Mutating a nanobody against an archaeal Asn/Gln amidotransferase domain-containing protein

Target sequence: MAITSEQYFYALNGAVLKNKNDLLEFLKTVDSSTFKHHVNLEKNDFANWIDGVLKEKRLAKKISQTNNPEEMINYIGETIKQKDQKKMDKKSVITLLVNSING

Starting nanobody, numbered sequentially along the chain: QVQLVESGGGLVQAGGSLRLSCAASGRTFSDYNMGWFRQAPGKERDIVAAIFPYGGRTYYADSVKGRFTISRDNAKNTVYLQMNSLKPEDTAVYYCNAFESGPYGSSSSRSWGQGTQVTVSS

Predicted complex (target, then binder):
């Protein structure tokens, strides 16, 4: 899903995030002062962006409930990993679910 | 609160250069992110370049990297866009805007001004 530049996230340190993958890579290397500018007792800019722009309400809720960048990385990474795996292995995942129910 | 006035546009042949200026009123502009955006007929307004207050960090859209340079003169409250090696696809109205960090739409309340027209003939 492509968004416009008026929907991008313009981080304090000059990084420009256009999608969820950009956010994931940003969080891996962001300095503490930039992170605390966007995530503190008053706000969570990443959660707001994920909800309002990326429209991923379940992920946004998880992100809003933590101030730990490594937890955010894990949550975001899981959604990307699951999307890629679902696209490649949709039939195999269905088979595994059926087997585990019967098993 | 603050007014932004774009200037420096015009008609130029492909391969040519132009320098756009964005004059701001107010001393607090040194603390804002400053951006150049452009809108071609029938297209959405897109960011071209941004300059951030700390460390002189910049952002460029892929379509202009290596050709355009954004800079800022805080003493004059002015932001510049040096546009080199211009192409017909650079034809657009160019707008300057000040914005705070975070999601762009959530931190900006300013209306877009008239902008400055850049027309690149082939």
């Amino acid at each position: 899903m492509a968004i416009t530049s008026e929907q991008y996230f313009y981080a304090l340190n000059g990084a420009v995030l256009k999608n969820k993958n950009d956010l994931l890579e940003f969080l891996k290397t962001v300095d503490s002062s930039t992170f605390k500018h966007h995530v503190n007792l008053e706000k969570n800019d990443f959660a707001n962006w994920i909800d309002g722009v990326l429209k991923e309400k379940r992920l946004a809720k998880k992100i809003s409930q933590t101030n730990n960048p490594e937890e955010m990385i894990n949550y975001i990474g899981e959604t990307i990993k699951q999307k890629d795996q679902k696209k490649m292995d949709k039939k195999s995942v269905i088979t595994l679910l059926v087997n585990s129910i019967n098993g | 609160q603050v007014q932004l006035v774009e200037s420096g546009g015009g008609l130029v042949q492909a391969g040519g250069s132009l320098r756009l200026s964005c004059a701001a009123s107010g001393r607090t502009f040194s603390d804002y992110n400053m951006g150049w955006f452009r809108q071609a007929p029938g297209k959405e307004r897109d960011i071209v370049a941004a300059i951030f207050p700390y460390g002189g960090r910049t952002y460029y859209a892929d379509s202009v990297k290596g050709r355009f340079t954004i800079s800022r003169d805080n003493a004059k409250n002015t932001v510049y866009l040096q546009m080199n090696s211009l192409k017909p696809e650079d034809t657009a109205v160019y707008y300057c805007n000040a914005f705070e960090s975070g999601p762009y739409g959530s931190s900006s309340s300013r209306s877009w001004g008239q902008g400055t027209q850049v027309t690149v003939s082939s």

All structures and outcomes described here were computed, and none was measured in an experiment.

Round 1. Y59V+Y104W was predicted to be severely damaging relative to the starting design. In the nanobody's CDR2, Tyr59 had rested against the target's Val16 and Lys18 and hydrogen-bonded to the lysine. In CDR3, Tyr104 had lain against the target's Glu6 and Tyr10 while its backbone hydrogen-bonded to that of Tyr8. With one ring removed and the other enlarged, the nanobody could no longer be placed reliably on the target. The pair was dropped without showing which mutation was responsible.

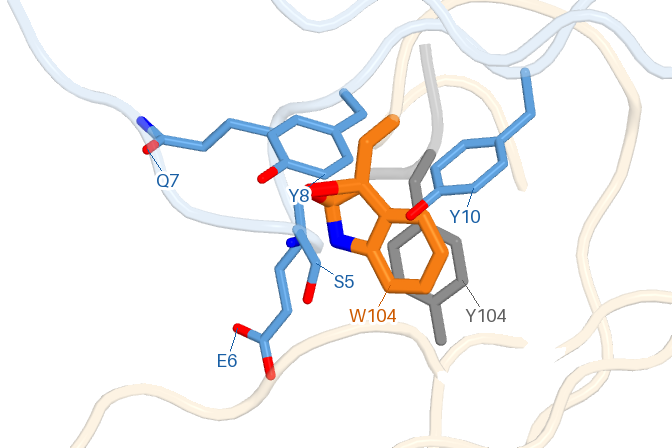
Y104W beside the target's Glu6, Tyr8 and Tyr10, with the old side chain in gray, the new one in orange and target residues in blue. In every panel, a dashed line is a polar contact in that particular model; a bond that most other predictions lack is treated as absent in the text.

Round 2. Y59V alone was also predicted to be severely damaging, and again no dependable binding pose emerged. Valine is short, branches close to the backbone and has no hydroxyl, so it probably could neither cover the target's Val16 and Lys18 nor replace the hydrogen bond. This mutation was enough to account for round 1, which left the effect of Trp104 unknown.

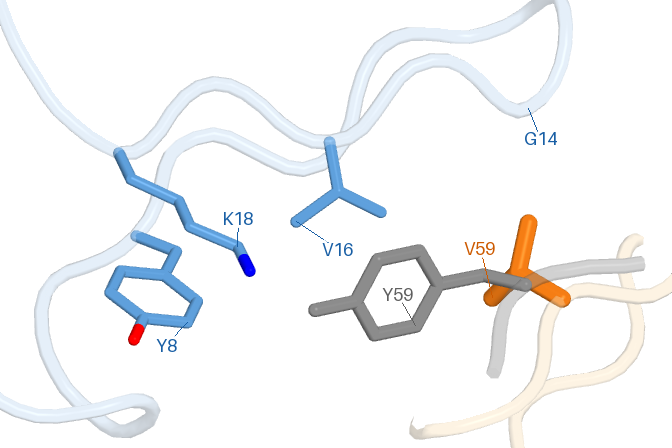
Y59V with the target's Gly14, Val16 and Lys18.

Round 3. Y104N+R110W, both in CDR3, was predicted to be advantageous and became the best design so far. Where Tyr104 had met the target's Glu6, Tyr8 and Tyr10, the smaller Asn104 only grazed Glu6. Position 110 made no consistent contact with the target as either arginine or tryptophan. These contacts did not explain the gain, and neither mutation could be credited separately, so both were carried forward.

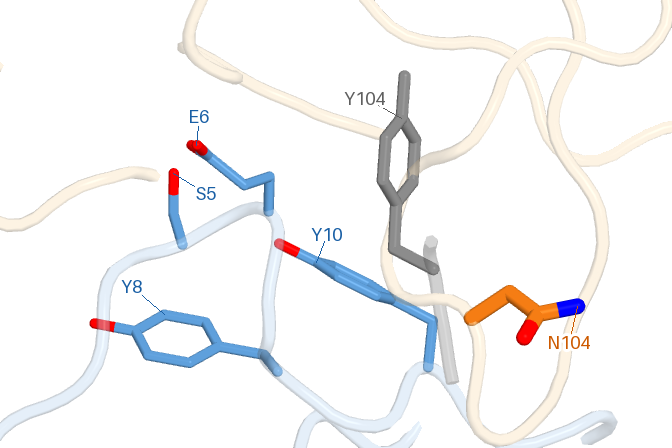
Y104N with the target's Ser5, Glu6, Tyr8 and Tyr10.

Round 4. For Y59L, the prediction was severe damage compared with the best design so far. The nanobody's Tyr59 had still been lying against the target's Val16 and Lys18, whereas the leucine variant had no convincing pose. Leucine is longer than valine and similarly hydrophobic, so its failure suggested that this surface needed something more specific, perhaps the flat face and reach of a ring. Tyrosine stayed.

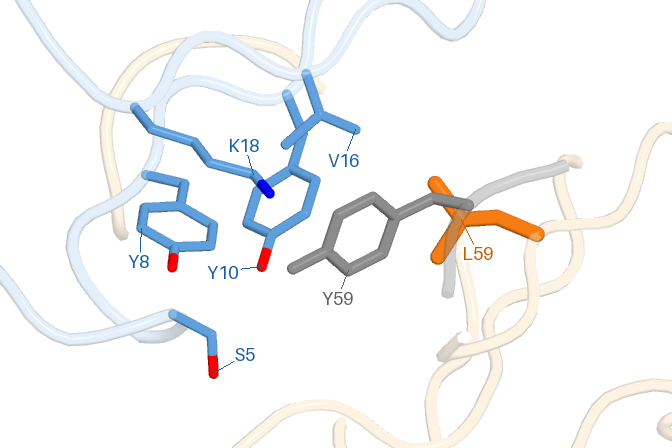
Y59L with the target's Tyr8, Val16 and Lys18.

Round 5. P53S, in CDR2, was predicted to be advantageous and joined the best design so far. Neither proline nor serine made lasting contact with the target, so the contacts offered no explanation. Proline restricts the backbone, and replacing it may have let the loop settle more comfortably around the neighboring Phe52, which did touch the target.

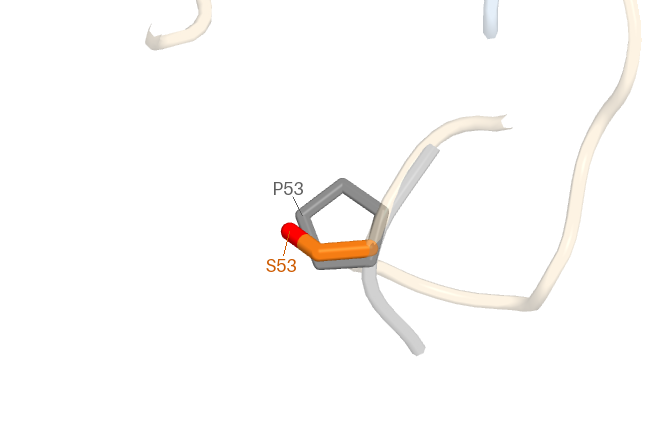
P53S, with the old nanobody laid onto the new pose and no target residue near enough to be drawn.

Round 6. Y59M was predicted to be damaging, though less so than the earlier substitutions at this position. In the best design so far, Tyr59 now leaned only on the target's Val16, and methionine kept that contact. Its long, flexible side chain may have imitated part of the ring's surface without offering the same rigid shape or a hydroxyl. Touching the same residue was not enough, and the mutation was discarded.

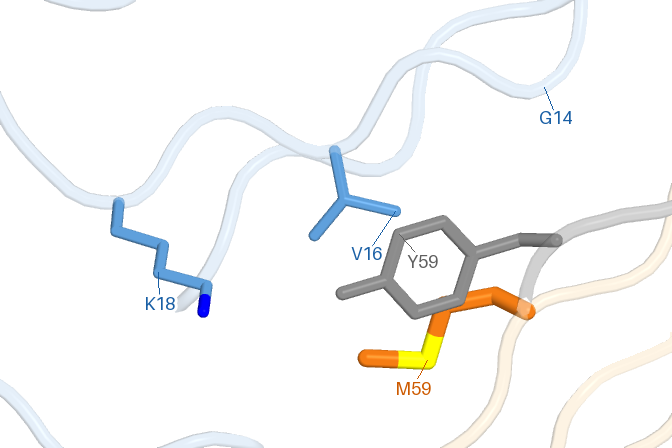
Y59M with the target's Gly14, Val16 and Lys18.

Round 7. Severe damage was predicted for G102F in CDR3. Gly102 had formed a backbone-to-backbone hydrogen bond with Tyr10, on a strand of the target. Phe102 instead pressed against the target's Phe9 and Trp49, while the nanobody's Pro103 lost its hold on Phe9, Asp45 and Trp49. The new ring appeared to have displaced its neighbor from a site that was already well filled, and the backbone bond was lost too. Glycine, which has no side chain to crowd that site, was retained.

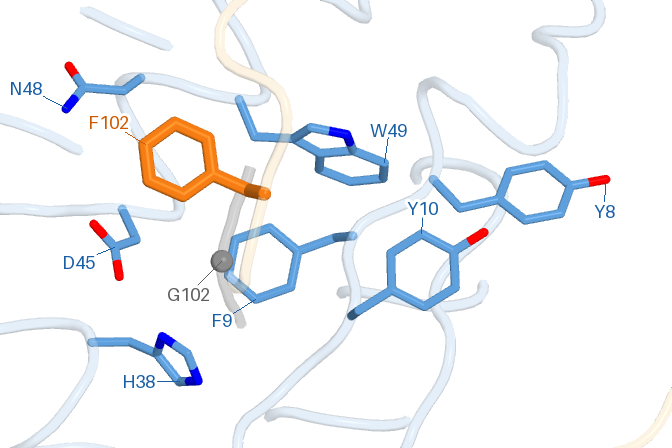
G102F with the target's Phe9, Tyr10, Asp45 and Trp49.

Round 8. The CDR3 pair S101T+P103M was predicted to be damaging. Ser101 had only brushed the target's Tyr10, Ala11, Leu12 and His38, whereas threonine sat against Ala11 and Leu12 and hydrogen-bonded to His37. The nanobody's framework also gained contacts with the target's Glu6, through Phe37 and a salt bridge from Arg45. However, the close fit of Pro103 against the target's Phe9, Asp45 and Trp49 gave way to glancing contacts from methionine. Losing the compact, rigid proline may have outweighed the gains, although the two mutations were not separated. Neither was kept.

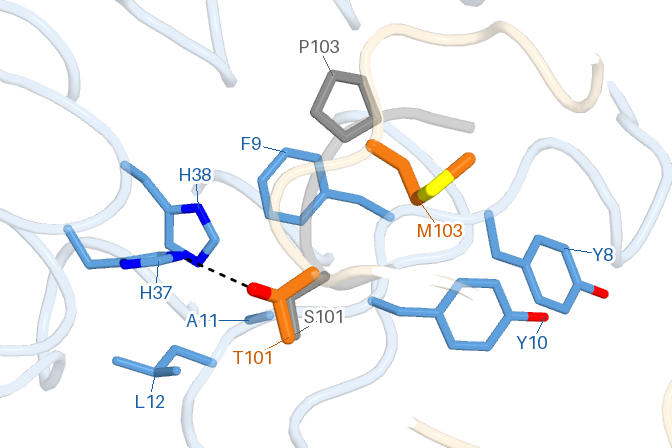
S101T+P103M with the target's Phe9, Tyr10, Ala11, Leu12 and His37.

Round 9. Y59R was predicted to be severely damaging. The nanobody's Tyr59 had covered the target's Val16, and with arginine there the complex could not be modelled with confidence. Arginine has ample reach, but it is flexible and would bring a positive charge close to the target's Lys18. Like the other replacements, it also lacked the aromatic ring, and it was rejected.

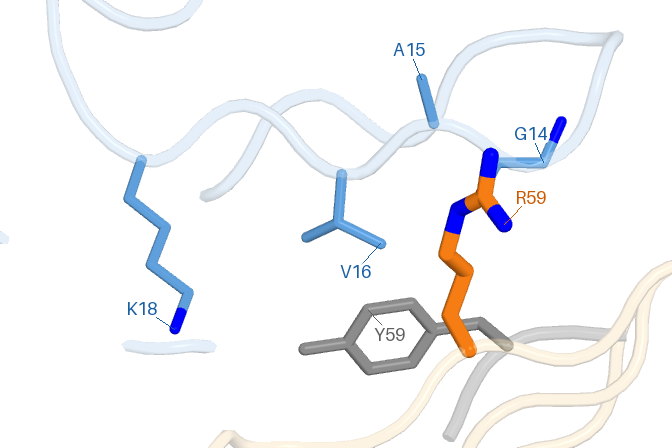
Y59R with the target's Gly14, Ala15, Val16 and Lys18.

Round 10. With F99L, in CDR3, the predicted effect was again severely damaging. Phe99 had been seated against the target's Tyr10, and the leucine variant found no reliable pose. Leucine preserves hydrophobic character but has a smaller, nonplanar surface, which suggested that the fit between the aromatic rings mattered. Phenylalanine remained in place.

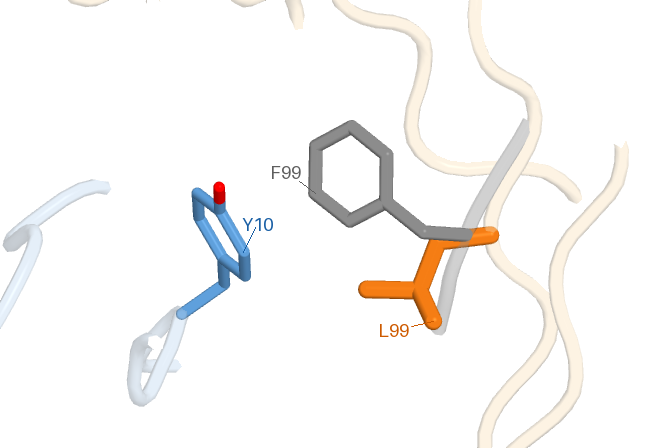
F99L beside the target's Tyr10, with the variant laid onto the earlier design's pose.

Round 11. F52L+S101G was predicted to be severely damaging and was set aside. Phe52, in CDR2, had lain over the target's Tyr10 and Gly14, while Ser101 had made only light contacts around Leu12. No trustworthy pose remained after the change. A glycine in the target leaves the backbone exposed for a flat ring to cover, which leucine may have done poorly. Glycine at the nanobody's position 101 could equally have loosened CDR3, so the cause remained open.

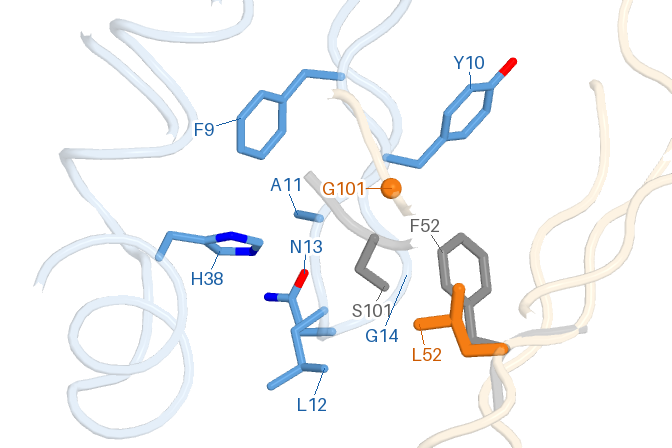
F52L+S101G with the target's Tyr10, Leu12 and Gly14, the variant laid onto the earlier design's pose.

Round 12. G105L, in CDR3, was predicted to be advantageous and gave a new best design so far. Gly105 had merely skimmed the target's Glu6, Gln7 and Val53, whereas leucine settled against Gly52 on a target helix. Elsewhere, the nanobody's Phe37 and Arg45 engaged the target's Glu6, the latter through a salt bridge, and Phe52 reached Val16, although Arg57 stopped resting on the target's Asn13. Unlike the ring added in round 7, this side chain seemed to fill free space without displacing a neighbor.

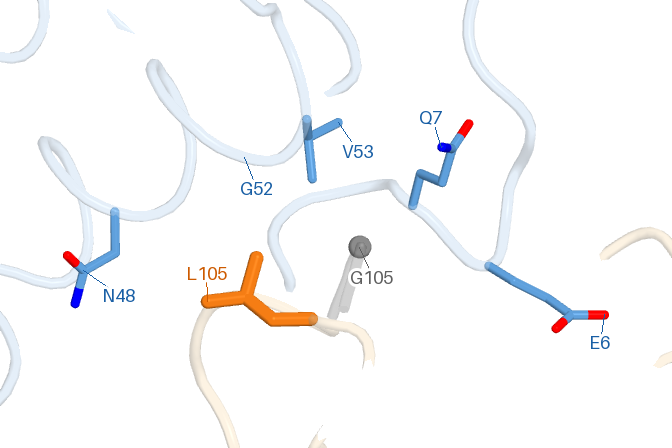
G105L with the target's Glu6, Gln7, Gly52 and Val53.

Round 13. F52I+P103S was predicted to be severely damaging compared with that new design. The nanobody's Phe52 had spanned the target's Tyr10, Gly14 and Val16, and Pro103 had nestled against Phe9, Asp45 and Trp49. The variant had no credible pose and was dropped. Branched isoleucine is a poor copy of a flat ring, and serine lacks proline's rigidity and nonpolar surface, so either loss could have been responsible.

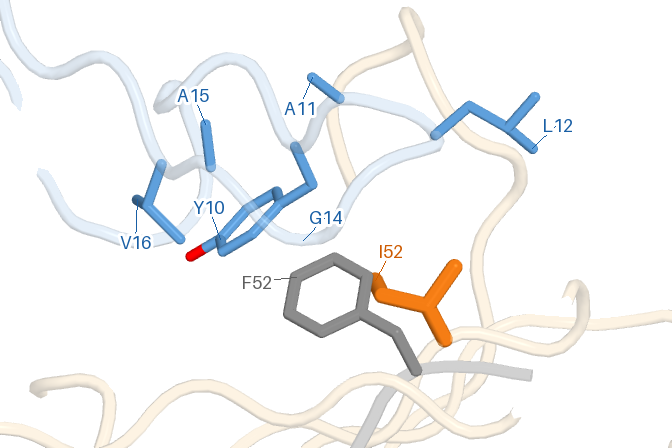
F52I with the target's Tyr10, Gly14 and Val16.

Round 14. Y59R+F99L was likewise predicted to be severely damaging. In the best design so far, Tyr59 lay along the target's Val16 and Lys18 and hydrogen-bonded to the lysine, while Phe99 met the target's Tyr10. Each mutation had already prevented a reliable pose on its own, and together they did so again. The addition of Leu105 had not made up for losing both rings, and the pair was discarded.

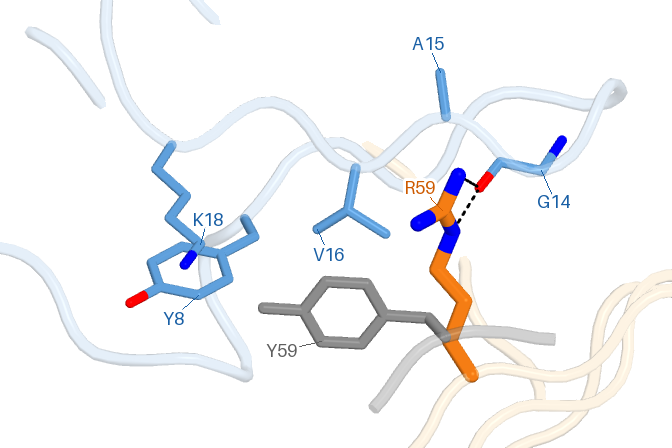
Y59R with the target's Gly14, Val16 and Lys18.

Round 15. The prediction for F52H+S101G was severe damage, with no well-defined pose. The nanobody's Phe52 had covered the target's Tyr10, Gly14 and Val16, and Ser101 now sat against Leu12. Histidine keeps a flat ring, but a smaller and more polar one that may have suited this patch less well. Because S101G was present here as in round 11, the loss could not be assigned to position 52. Neither mutation was adopted.

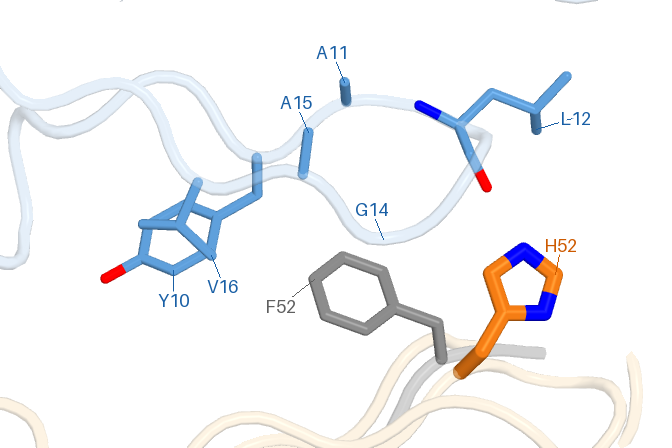
F52H with the target's Tyr10, Gly14 and Val16, the variant laid onto the earlier design's pose.

Round 16. N104D was predicted to be severely damaging and was not kept. The nanobody's Asn104 had been hydrogen-bonding to the backbone of the target's Glu6, whereas aspartate lay against Gln7 and Val53. Leu105 moved onto Glu6, forming a backbone hydrogen bond, and the nanobody's Ile47 reached the target's Tyr8. Meanwhile, its Phe37, Phe52 and Tyr59 lost contact with the target's Glu6, Val16 and Lys18, respectively. Aspartate is about the size of asparagine, but its side chain cannot donate a hydrogen bond and would carry a negative charge near Glu6, which plausibly shifted the whole interface.

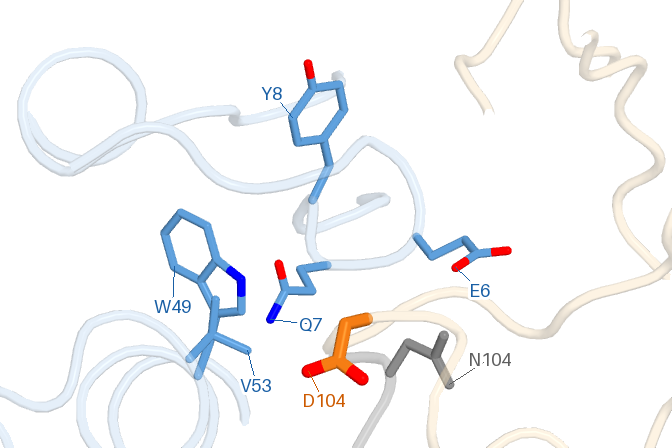
N104D with the target's Glu6, Gln7 and Val53.

The best design overall was the one from round 12, carrying P53S+Y104N+G105L+R110W. It was predicted to be strongly advantageous relative to the start, and its interface was modelled with confidence.

Final sequence: QVQLVESGGGLVQAGGSLRLSCAASGRTFSDYNMGWFRQAPGKERDIVAAIFSYGGRTYYADSVKGRFTISRDNAKNTVYLQMNSLKPEDTAVYYCNAFESGPNLSSSSWSWGQGTQVTVSS

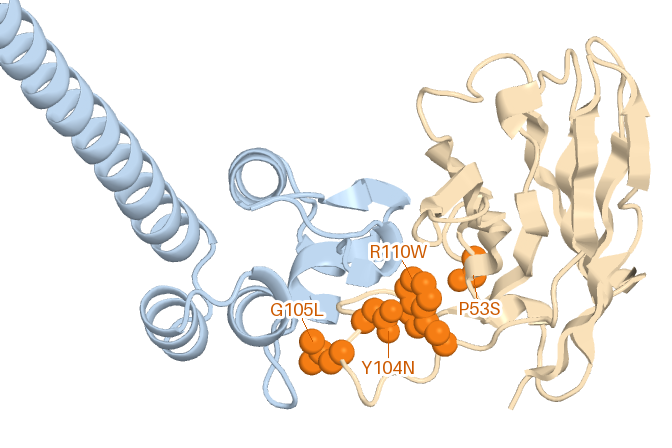
The whole final complex, with the target in pale blue, the nanobody in pale orange and the side chains that differ from the start as orange spheres.

For this target, the predictions favored aromatic side chains over the stretch from Tyr10 to Lys18. The evidence was clearest for the nanobody's Tyr59, against the target's Val16 and Lys18, and for its Phe99, against Tyr10. Phe52 covered the same region, but was only ever changed alongside another residue. In CDR3, the predictions favored a small Gly102 pairing with the backbone of the target's Tyr10, Pro103 against Phe9, Asp45 and Trp49, neutral asparagine at 104, and hydrophobic Leu105 on the target's Gly52. Serine was preferred to proline at the nanobody's position 53, despite making no steady contact.

The target's Ser5 and Glu6 formed another anchor in the final model. The nanobody's Asp46 and the backbone of Ile47 hydrogen-bonded to Ser5, while Phe37, Arg45, Trp110 and Trp112 surrounded Glu6. Trp110 also reached the target's Tyr10 by then, though none of these residues was tested alone. The predictions argued for preserving this arrangement and for avoiding nonaromatic replacements at the nanobody's positions 59 and 99, bulk at 102 and negative charge at 104.